# Editing a minibinder against a LysR family regulator

The target is a LysR family transcriptional regulator from Enterobacterales, possibly just one domain of it.

Target sequence: MLANLEVKWLYDVIALEESRSFTLAAKARNISQSSFSRRIQSLEASLGFSIFDRSANPLQLTNRGKIFVGYARNMLDDMDFSDQPY

Starting binder: MLTEEEFEKEFKKFKERVDKEFDEVVKEGKITPETAEKFKNRFFEFLKENKKRLRFFLKEVKYAFILFIVMIRMGVNPEEVFDNFMSKLRKL

Structure prediction before any mutation:
């Protein structure tokens, strides 16, 4: 459910996309691997599609996952620029 | 922390960006102009009603909005996405 959607989920997805490892991404986000995996699964359930192809080794994005991350990165870059504290 | 003057600038910029993003998803055929207007009116009403508090959570609102727009662009049901977006905002 999107009612549980958190800003941290954007950064969780990006961390996993960059590291291609649930273990490394969870470490980067300072939570257990099991908690990290559950957060990704919750987001994917809310989206109605998978972002990551867990059957791939190393971990890969699905085609829809690549599109999702692309949009997310572009908007984060633009809004972080305009939202920088001074 | 932002001063009142700095916050007003950021708030205006954010509202202009919201207008732009809704125009984009309408142009892409993801939602109708009527649906976009309904969503904007409800979201701007939230922003107006919560303006004093927004100095403390504008970043969270911006990121929730990013997720909302991305999900619409990915083809998730617009009404469901918007309802969950507004529900998250009310919890802030």
């Amino acid at each position: 459910m999107l009612a549980n959607l958190e800003v941290k989920w954007l950064y969780d997805v990006i961390a996993l996309e960059e590291s291609r490892s649930f273990t490394l991404a969870a470490k980067a986000r300072n939570i257990s691997q099991s908690s990290f995996s559950r957060r990704i699964q919750s987001l994917e359930a809310s989206l109605g599609f998978s972002i990551f192809d867990r059957s791939a080794n190393p971990l890969q994005l699905t085609n829809r996952g690549k599109i999702f991350v692309g949009y997310a990165r572009n908007m984060l870059d633009d809004m972080d620029f305009s939202d920088q504290p001074y | 922390m932002l001063t009142e003057e700095e916050f007003e600038k950021e708030f205006k910029k954010f509202k202009e960006r919201v207008d732009k993003e809704f125009d984009e998803v309408v142009k892409e055929g993801k939602i109708t102009p009527e649906t976009a207007e309904k969503f904007k009116n409800r979201f701007f009403e939230f922003l107006k009603e919560n303006k004093k508090r927004l100095r403390f959570f504008l970043k969270e609102v911006k990121y929730a909005f990013i997720l909302f727009i991305v999900m619409i662009r990915m083809g998730v049901n617009p009404e469901e996405v918007f309802d969950n977006f507004m529900s998250k905002l009310r919890k802030l």

Every structure and binding outcome here is computed, not measured.

## M to Y at position 74, E to F at position 80

The binder's M74, on helix 2, nestles against target F49, R64, I67, F68 and Y71, while E80 on helix 3 grazes target L2. Predicted binding after these edits is much weaker. No reliable pose emerges. A rigid ring may not fit where methionine bends, though either edit could be responsible.

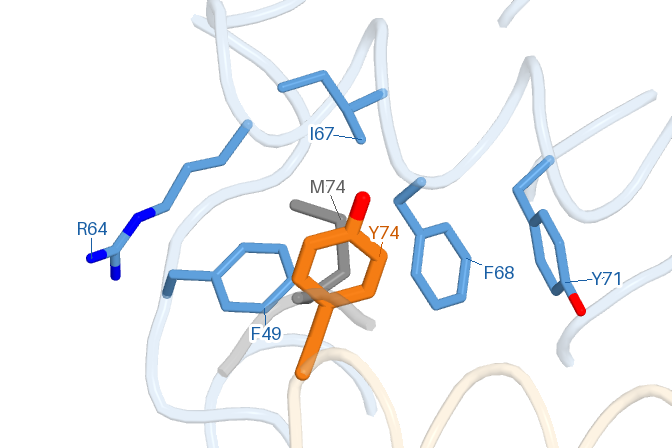
M to Y at position 74 near target F49, R64 and F68, with the old side chain gray, the new one orange and target residues blue. Only one of the repeated predictions is pictured each time, with dashes for its possible hydrogen bonds; the text counts only contacts that most of the models share.

## S to A at position 87

S87, on the binder's helix 3, makes no lasting target contact. When you put alanine here, predicted affinity holds. A87 also stays clear of the target, which probably explains the indifference.

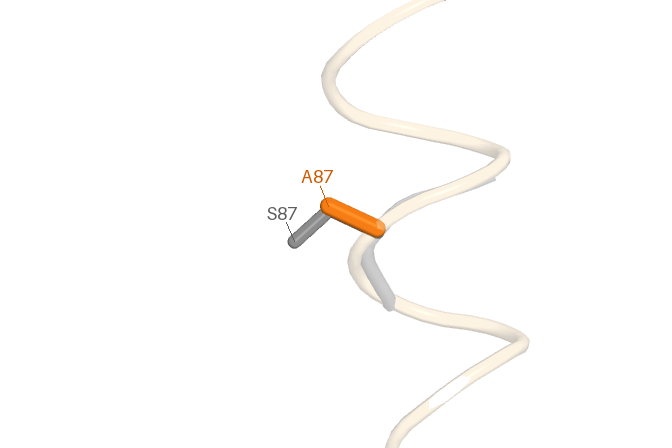
S to A at position 87, with the old binder overlaid on the new pose and no target residue nearby.

## R to M at position 73, S to I at position 87

The binder's R73, on helix 2, leans on target Y71, and S87 sits outside the interface. Put simply, these edits are predicted to leave the binder sticking about as before. M73 still meets target Y71 and I87 finds no partner, suggesting that position 73 offers packing more than charge. The starting design remains the running best.

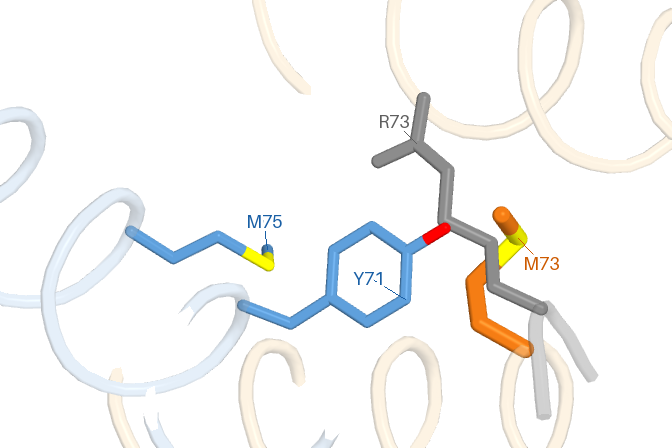
R to M at position 73, beside target Y71 and M75.

## Y to T at position 63

Y63, on the binder's helix 2, covers target V7, Y11, L76 and D80, and hydrogen bonds to that aspartate. Predicted binding after this edit is far weaker. The variant has no dependable pose. Threonine is probably too small and polar for this largely hydrophobic patch.

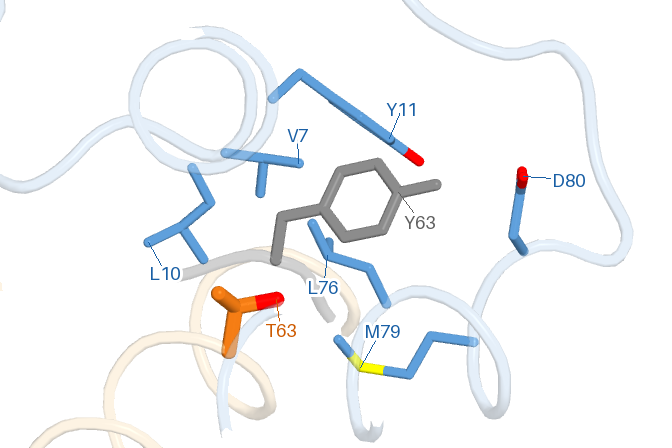
Y to T at position 63, among target V7, Y11, L76 and D80.

## I to E at position 66, K to E at position 88

The binder's I66, on helix 2, sits among target L10, M75, L76 and M79, and K88 on helix 3 forms a salt bridge with target E6. When you put in both glutamates, predicted affinity falls steeply. No convincing pose remains. Burying a charge at 66 and facing an acid with an acid at 88 could each be costly.

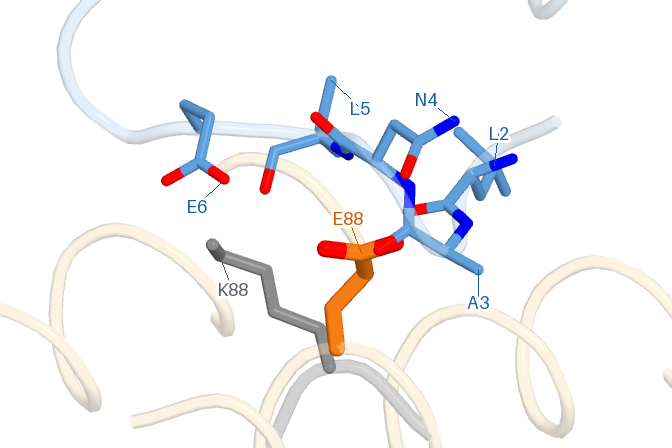
K to E at position 88 near target E6, with the variant overlaid on the earlier pose.

## M to T at position 74

This variant changes only the binder's M74, in its pocket around target F49 and F68. Put simply, threonine is predicted to make the binder stick far less tightly. The pose becomes uncertain, likely because a short, polar side chain leaves the pocket unfilled.

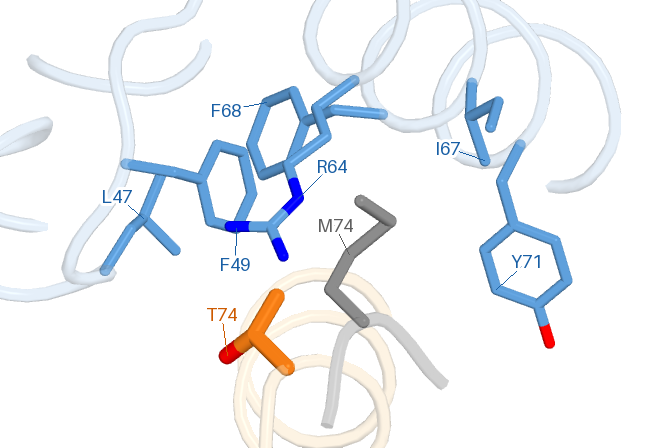
M to T at position 74, facing target F49, I67 and F68.

## R to K at position 17, E to Y at position 21

On the binder's helix 1, R17 touches target M79 and forms a salt bridge with target D78, while E21 rests on target M75. Predicted binding after these edits is stronger. K17 keeps the bridge, and Y21 lies across target M75 and M79 and hydrogen bonds to D78. Binder K13 and K20 gain bridges to target D80 and D78, respectively, although binder Y63 loses hold of D80.

Trading an acid for a ring with a hydroxyl plausibly suits this greasy, acid-edged surface, but neither edit is tested alone. Both carry forward in the new running best.

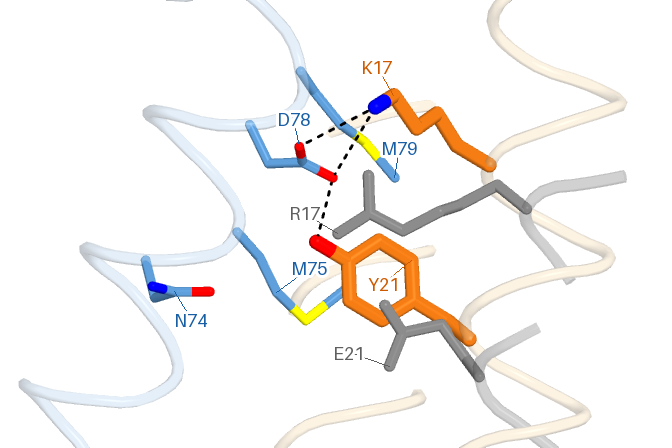
R to K at position 17 and E to Y at position 21, against target M75, D78 and M79.

## M to E at position 74

The binder's M74 still packs against target F49, R64, I67, F68 and Y71. When you put glutamate here, predicted affinity falls. E74 forms a salt bridge and a backbone hydrogen bond with target R64, but of the old packing only F49 remains. The charge pair apparently cannot repay the lost hydrophobic contact.

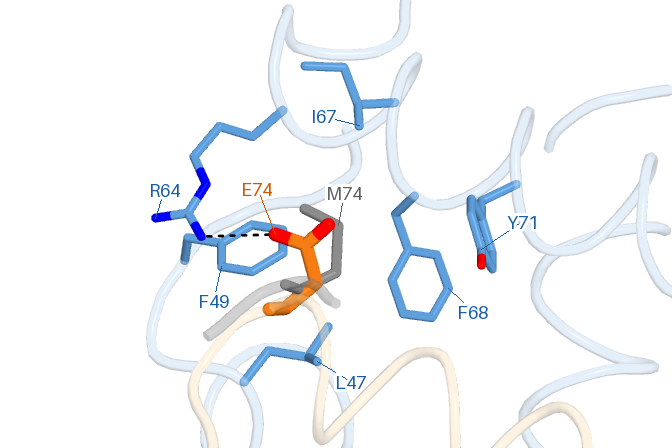
M to E at position 74, near target F49 and R64.

## I to L at position 66

In the running best, I66 touches target L10, M75, L76, M79 and F81. Put simply, leucine is predicted to make the binder stick less tightly. L66 loses target L10 and M79. The two residues are the same size, so the position of the branch probably matters.

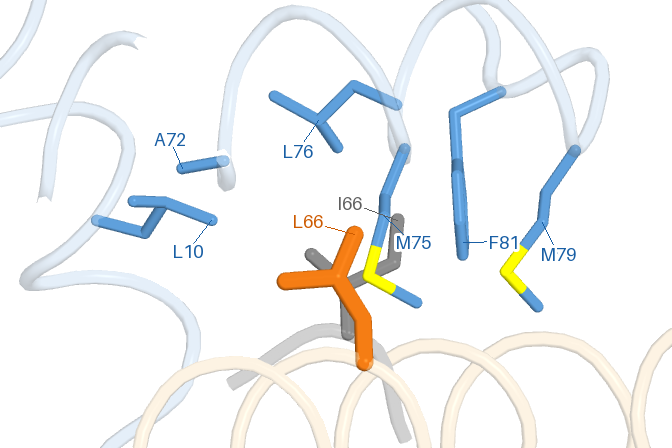
I to L at position 66, among target L10, M75, L76 and M79.

## K to M at position 62, M to F at position 74

The binder's K62, on helix 2, lies against target M79 and F81, and M74 fills the pocket by target F68. Predicted binding after these edits is much weaker. No trustworthy pose appears. As with tyrosine, a ring at 74 may fit poorly, but again a second edit clouds the cause.

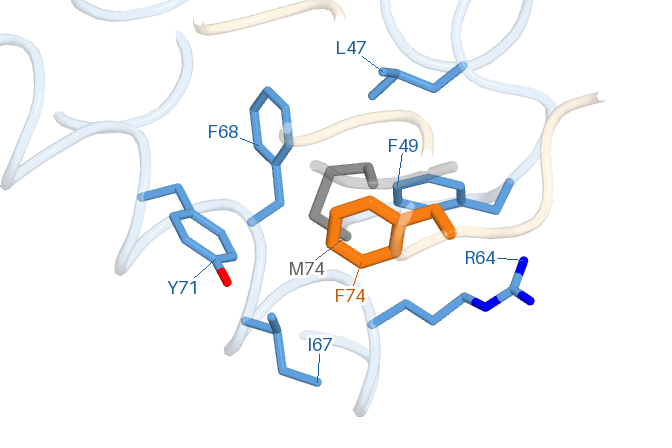
M to F at position 74, beside target F49, F68 and Y71.

## Y to M at position 21, I to F at position 66

The binder's Y21 and I66 both touch target M75 and M79, with Y21 also bonding to target D78. When you put in these edits, predicted affinity drops sharply. The pose shifts, M21 makes no lasting contact, and F66 keeps only target M75 and M79. The bulky ring may pry the surfaces apart, and losing tyrosine may add to the cost.

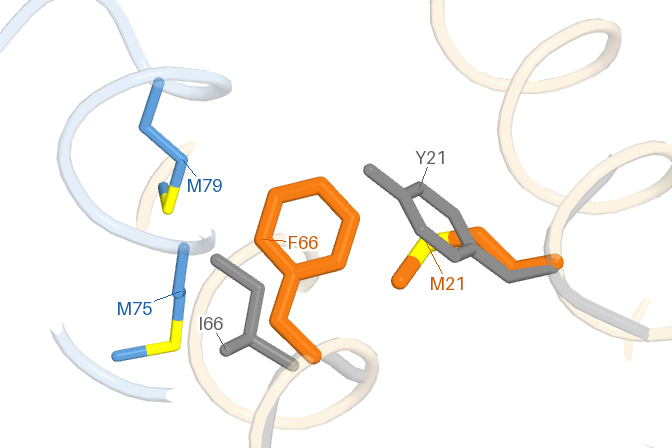
Y to M at position 21 and I to F at position 66 near target M75 and M79, with the old binder overlaid on the new pose.

## Y to I at position 21, V to W at position 70

The binder's Y21 bonds to target D78, and V70 on helix 2 meets target F68 and Y71. Put simply, these edits are predicted to make the binder stick far less tightly. W70 reaches further, to target L5, L10 and A72, but I21 only brushes the target, and binder K17 and K20 lose their bridges to D78. Extra contact in one place seems not to offset disruption in another.

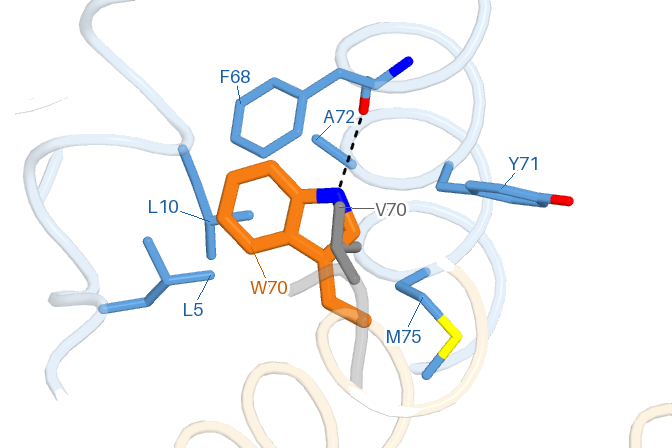
V to W at position 70, among target L5, L10, F68 and Y71.

## I to V at position 66

This edit trims one carbon from the binder's I66, which lies between target L10, M75, L76, M79 and F81. Predicted binding after the edit is about the same. V66 keeps all but target F81. Valine branches at the first side-chain carbon, like isoleucine and unlike leucine, which may preserve the fit. The running best keeps I66.

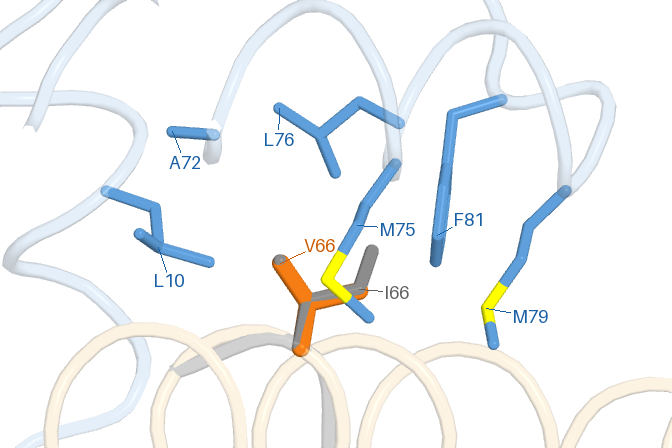
I to V at position 66, near target L10, M79 and F81.

## M to L at position 74

The binder's M74 spans its pocket from target F49 to R64 and Y71. When you put leucine here, predicted affinity falls. L74 retains target F49, I67 and F68 but misses R64 and Y71. Methionine's reach and flexibility seem to matter alongside its hydrophobicity.

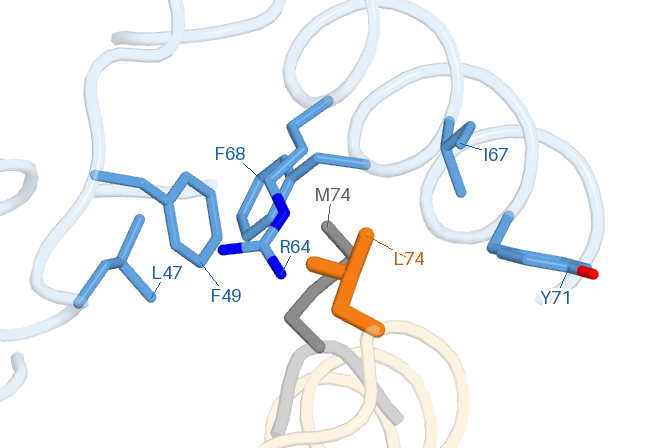
M to L at position 74, with target F49, R64, I67, F68 and Y71.

## N to A at position 84

N84, on the binder's helix 3, touches target L2, N4 and L5 and hydrogen bonds to the backbone of target A3 and L5. Put simply, alanine is predicted to make the binder stick more tightly. A84 only skims target N4 and L5, so the contacts do not explain the gain. Alanine's preference for helices may help. This variant becomes the running best.

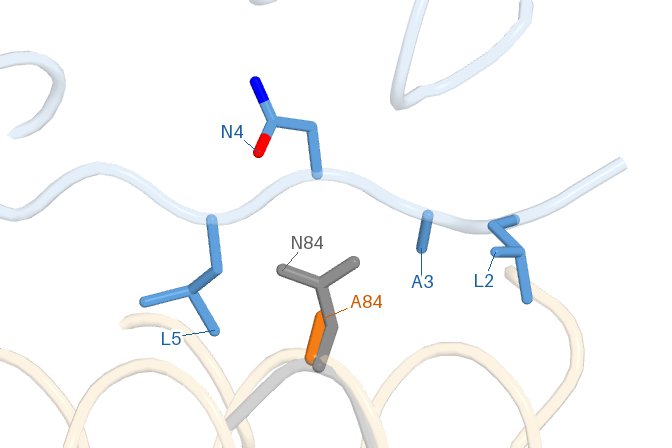
N to A at position 84, beside target L2, A3, N4 and L5.

## F to E at position 65, R to Y at position 73

On the binder's helix 2, F65 covers target M75 and M79, and R73 meets target Y71. Predicted binding after these edits is far weaker. The variant finds no reliable pose. A charge against two methionines is a plausible cause, though the new tyrosine may contribute.

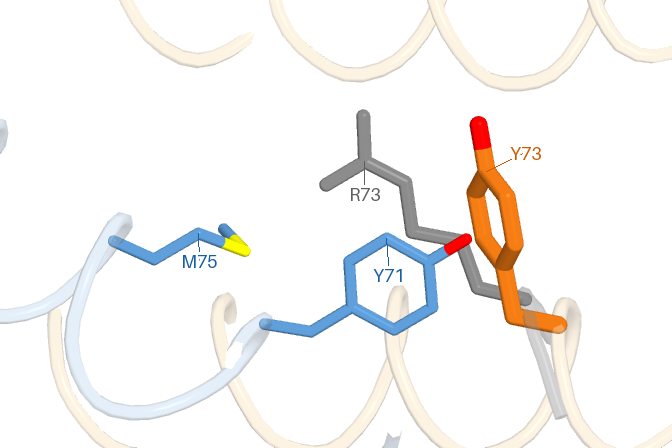
R to Y at position 73 near target Y71 and M75, with the variant overlaid on the earlier pose.

## Y to H at position 21, F to E at position 85

The binder's Y21 lies on target M75, D78 and M79, while F85 on helix 3 grazes target L5. When you put in these edits, predicted affinity falls a long way. H21 keeps the hydrogen bond to target D78 but packs only against M75, and binder Y63 and I66 both lose target L10. E85 remains peripheral, yet might unsettle the binder's own fold.

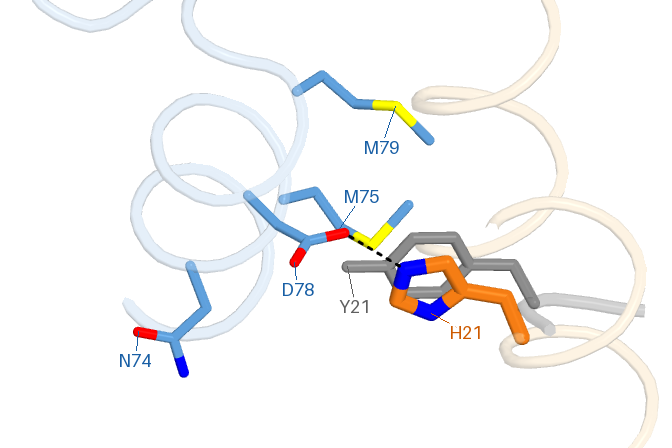
Y to H at position 21, near target M75, D78 and M79.

## Y to I at position 63, M to F at position 71

On the binder's helix 2, Y63 now touches target V7, L10, Y11, L76 and F81, and M71 touches target L5, S46 and L47. Put simply, these edits are predicted to make the binder stick more tightly. I63 keeps every partner but L76, while F71 gives up L5 and adds target W9, L43 and F68.

The ring likely fills a hydrophobic hollow, and isoleucine may supply the greasy surface that threonine lacked, though their contributions cannot be separated. Both edits join the running best.

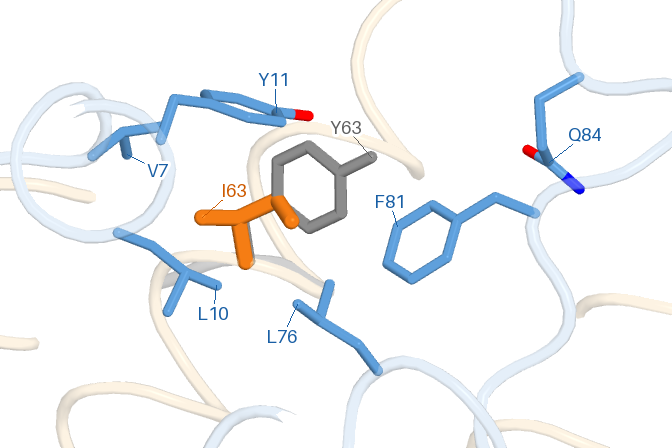
Y to I at position 63, among target V7, L10, Y11 and F81.

## L to Y at position 58, L to Y at position 67

On the binder's helix 2, L58 brushes target Q84, and L67 sits against target L5, V7 and L10. Predicted binding after these edits is much weaker. Y58 has no steady partner. Y67 hydrogen bonds to the backbone of target E6 and L10 but loses V7, while binder I63 and I66 each shed a contact. The larger ring may crowd its neighbours, though it is not tested alone.

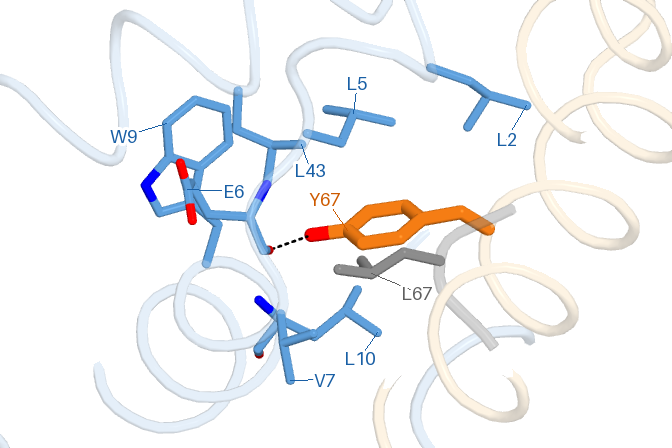
L to Y at position 67, near target L5, E6, V7 and L10.

## What this target wants

The overall best design carries R to K at position 17, E to Y at position 21, Y to I at position 63, M to F at position 71 and N to A at position 84. It has a confidently modelled interface and is predicted to bind far better than the start.

Final binder: MLTEEEFEKEFKKFKEKVDKYFDEVVKEGKITPETAEKFKNRFFEFLKENKKRLRFFLKEVKIAFILFIVFIRMGVNPEEVFDAFMSKLRKL

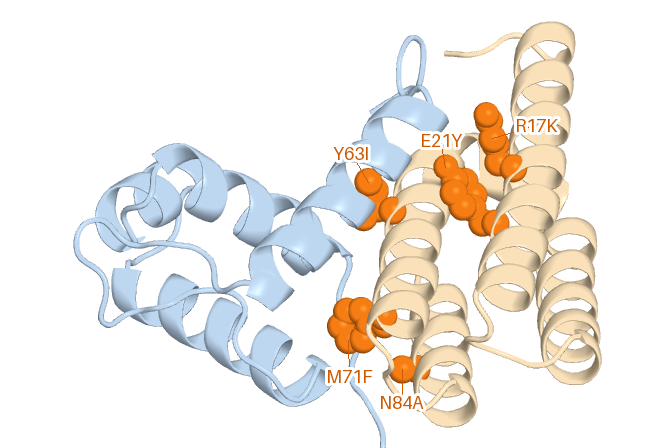
The final complex, with the target pale blue, the binder pale orange and the changed side chains as orange spheres.

The predictions favor a closely fitted hydrophobic face on the binder's helix 2. Position 74 prefers flexible methionine in the pocket around target F49 and F68, and position 66 suits isoleucine or valine. The best design pairs isoleucine at 63 with phenylalanine at 71, and retains F65, L67 and V70.

On helix 1, they favor tyrosine at 21 and lysines at 13, 17 and 20, facing the target's methionines and its acidic D78 and D80. On helix 3, alanine suits 84, K88 pairs with target E6, and 87 is tolerant.

The predictions discourage charged or small polar residues in the hydrophobic face, and leucine at 66 or 74. Rings at 66, 67, 70 and 74 also look risky, though each was tried only alongside another edit.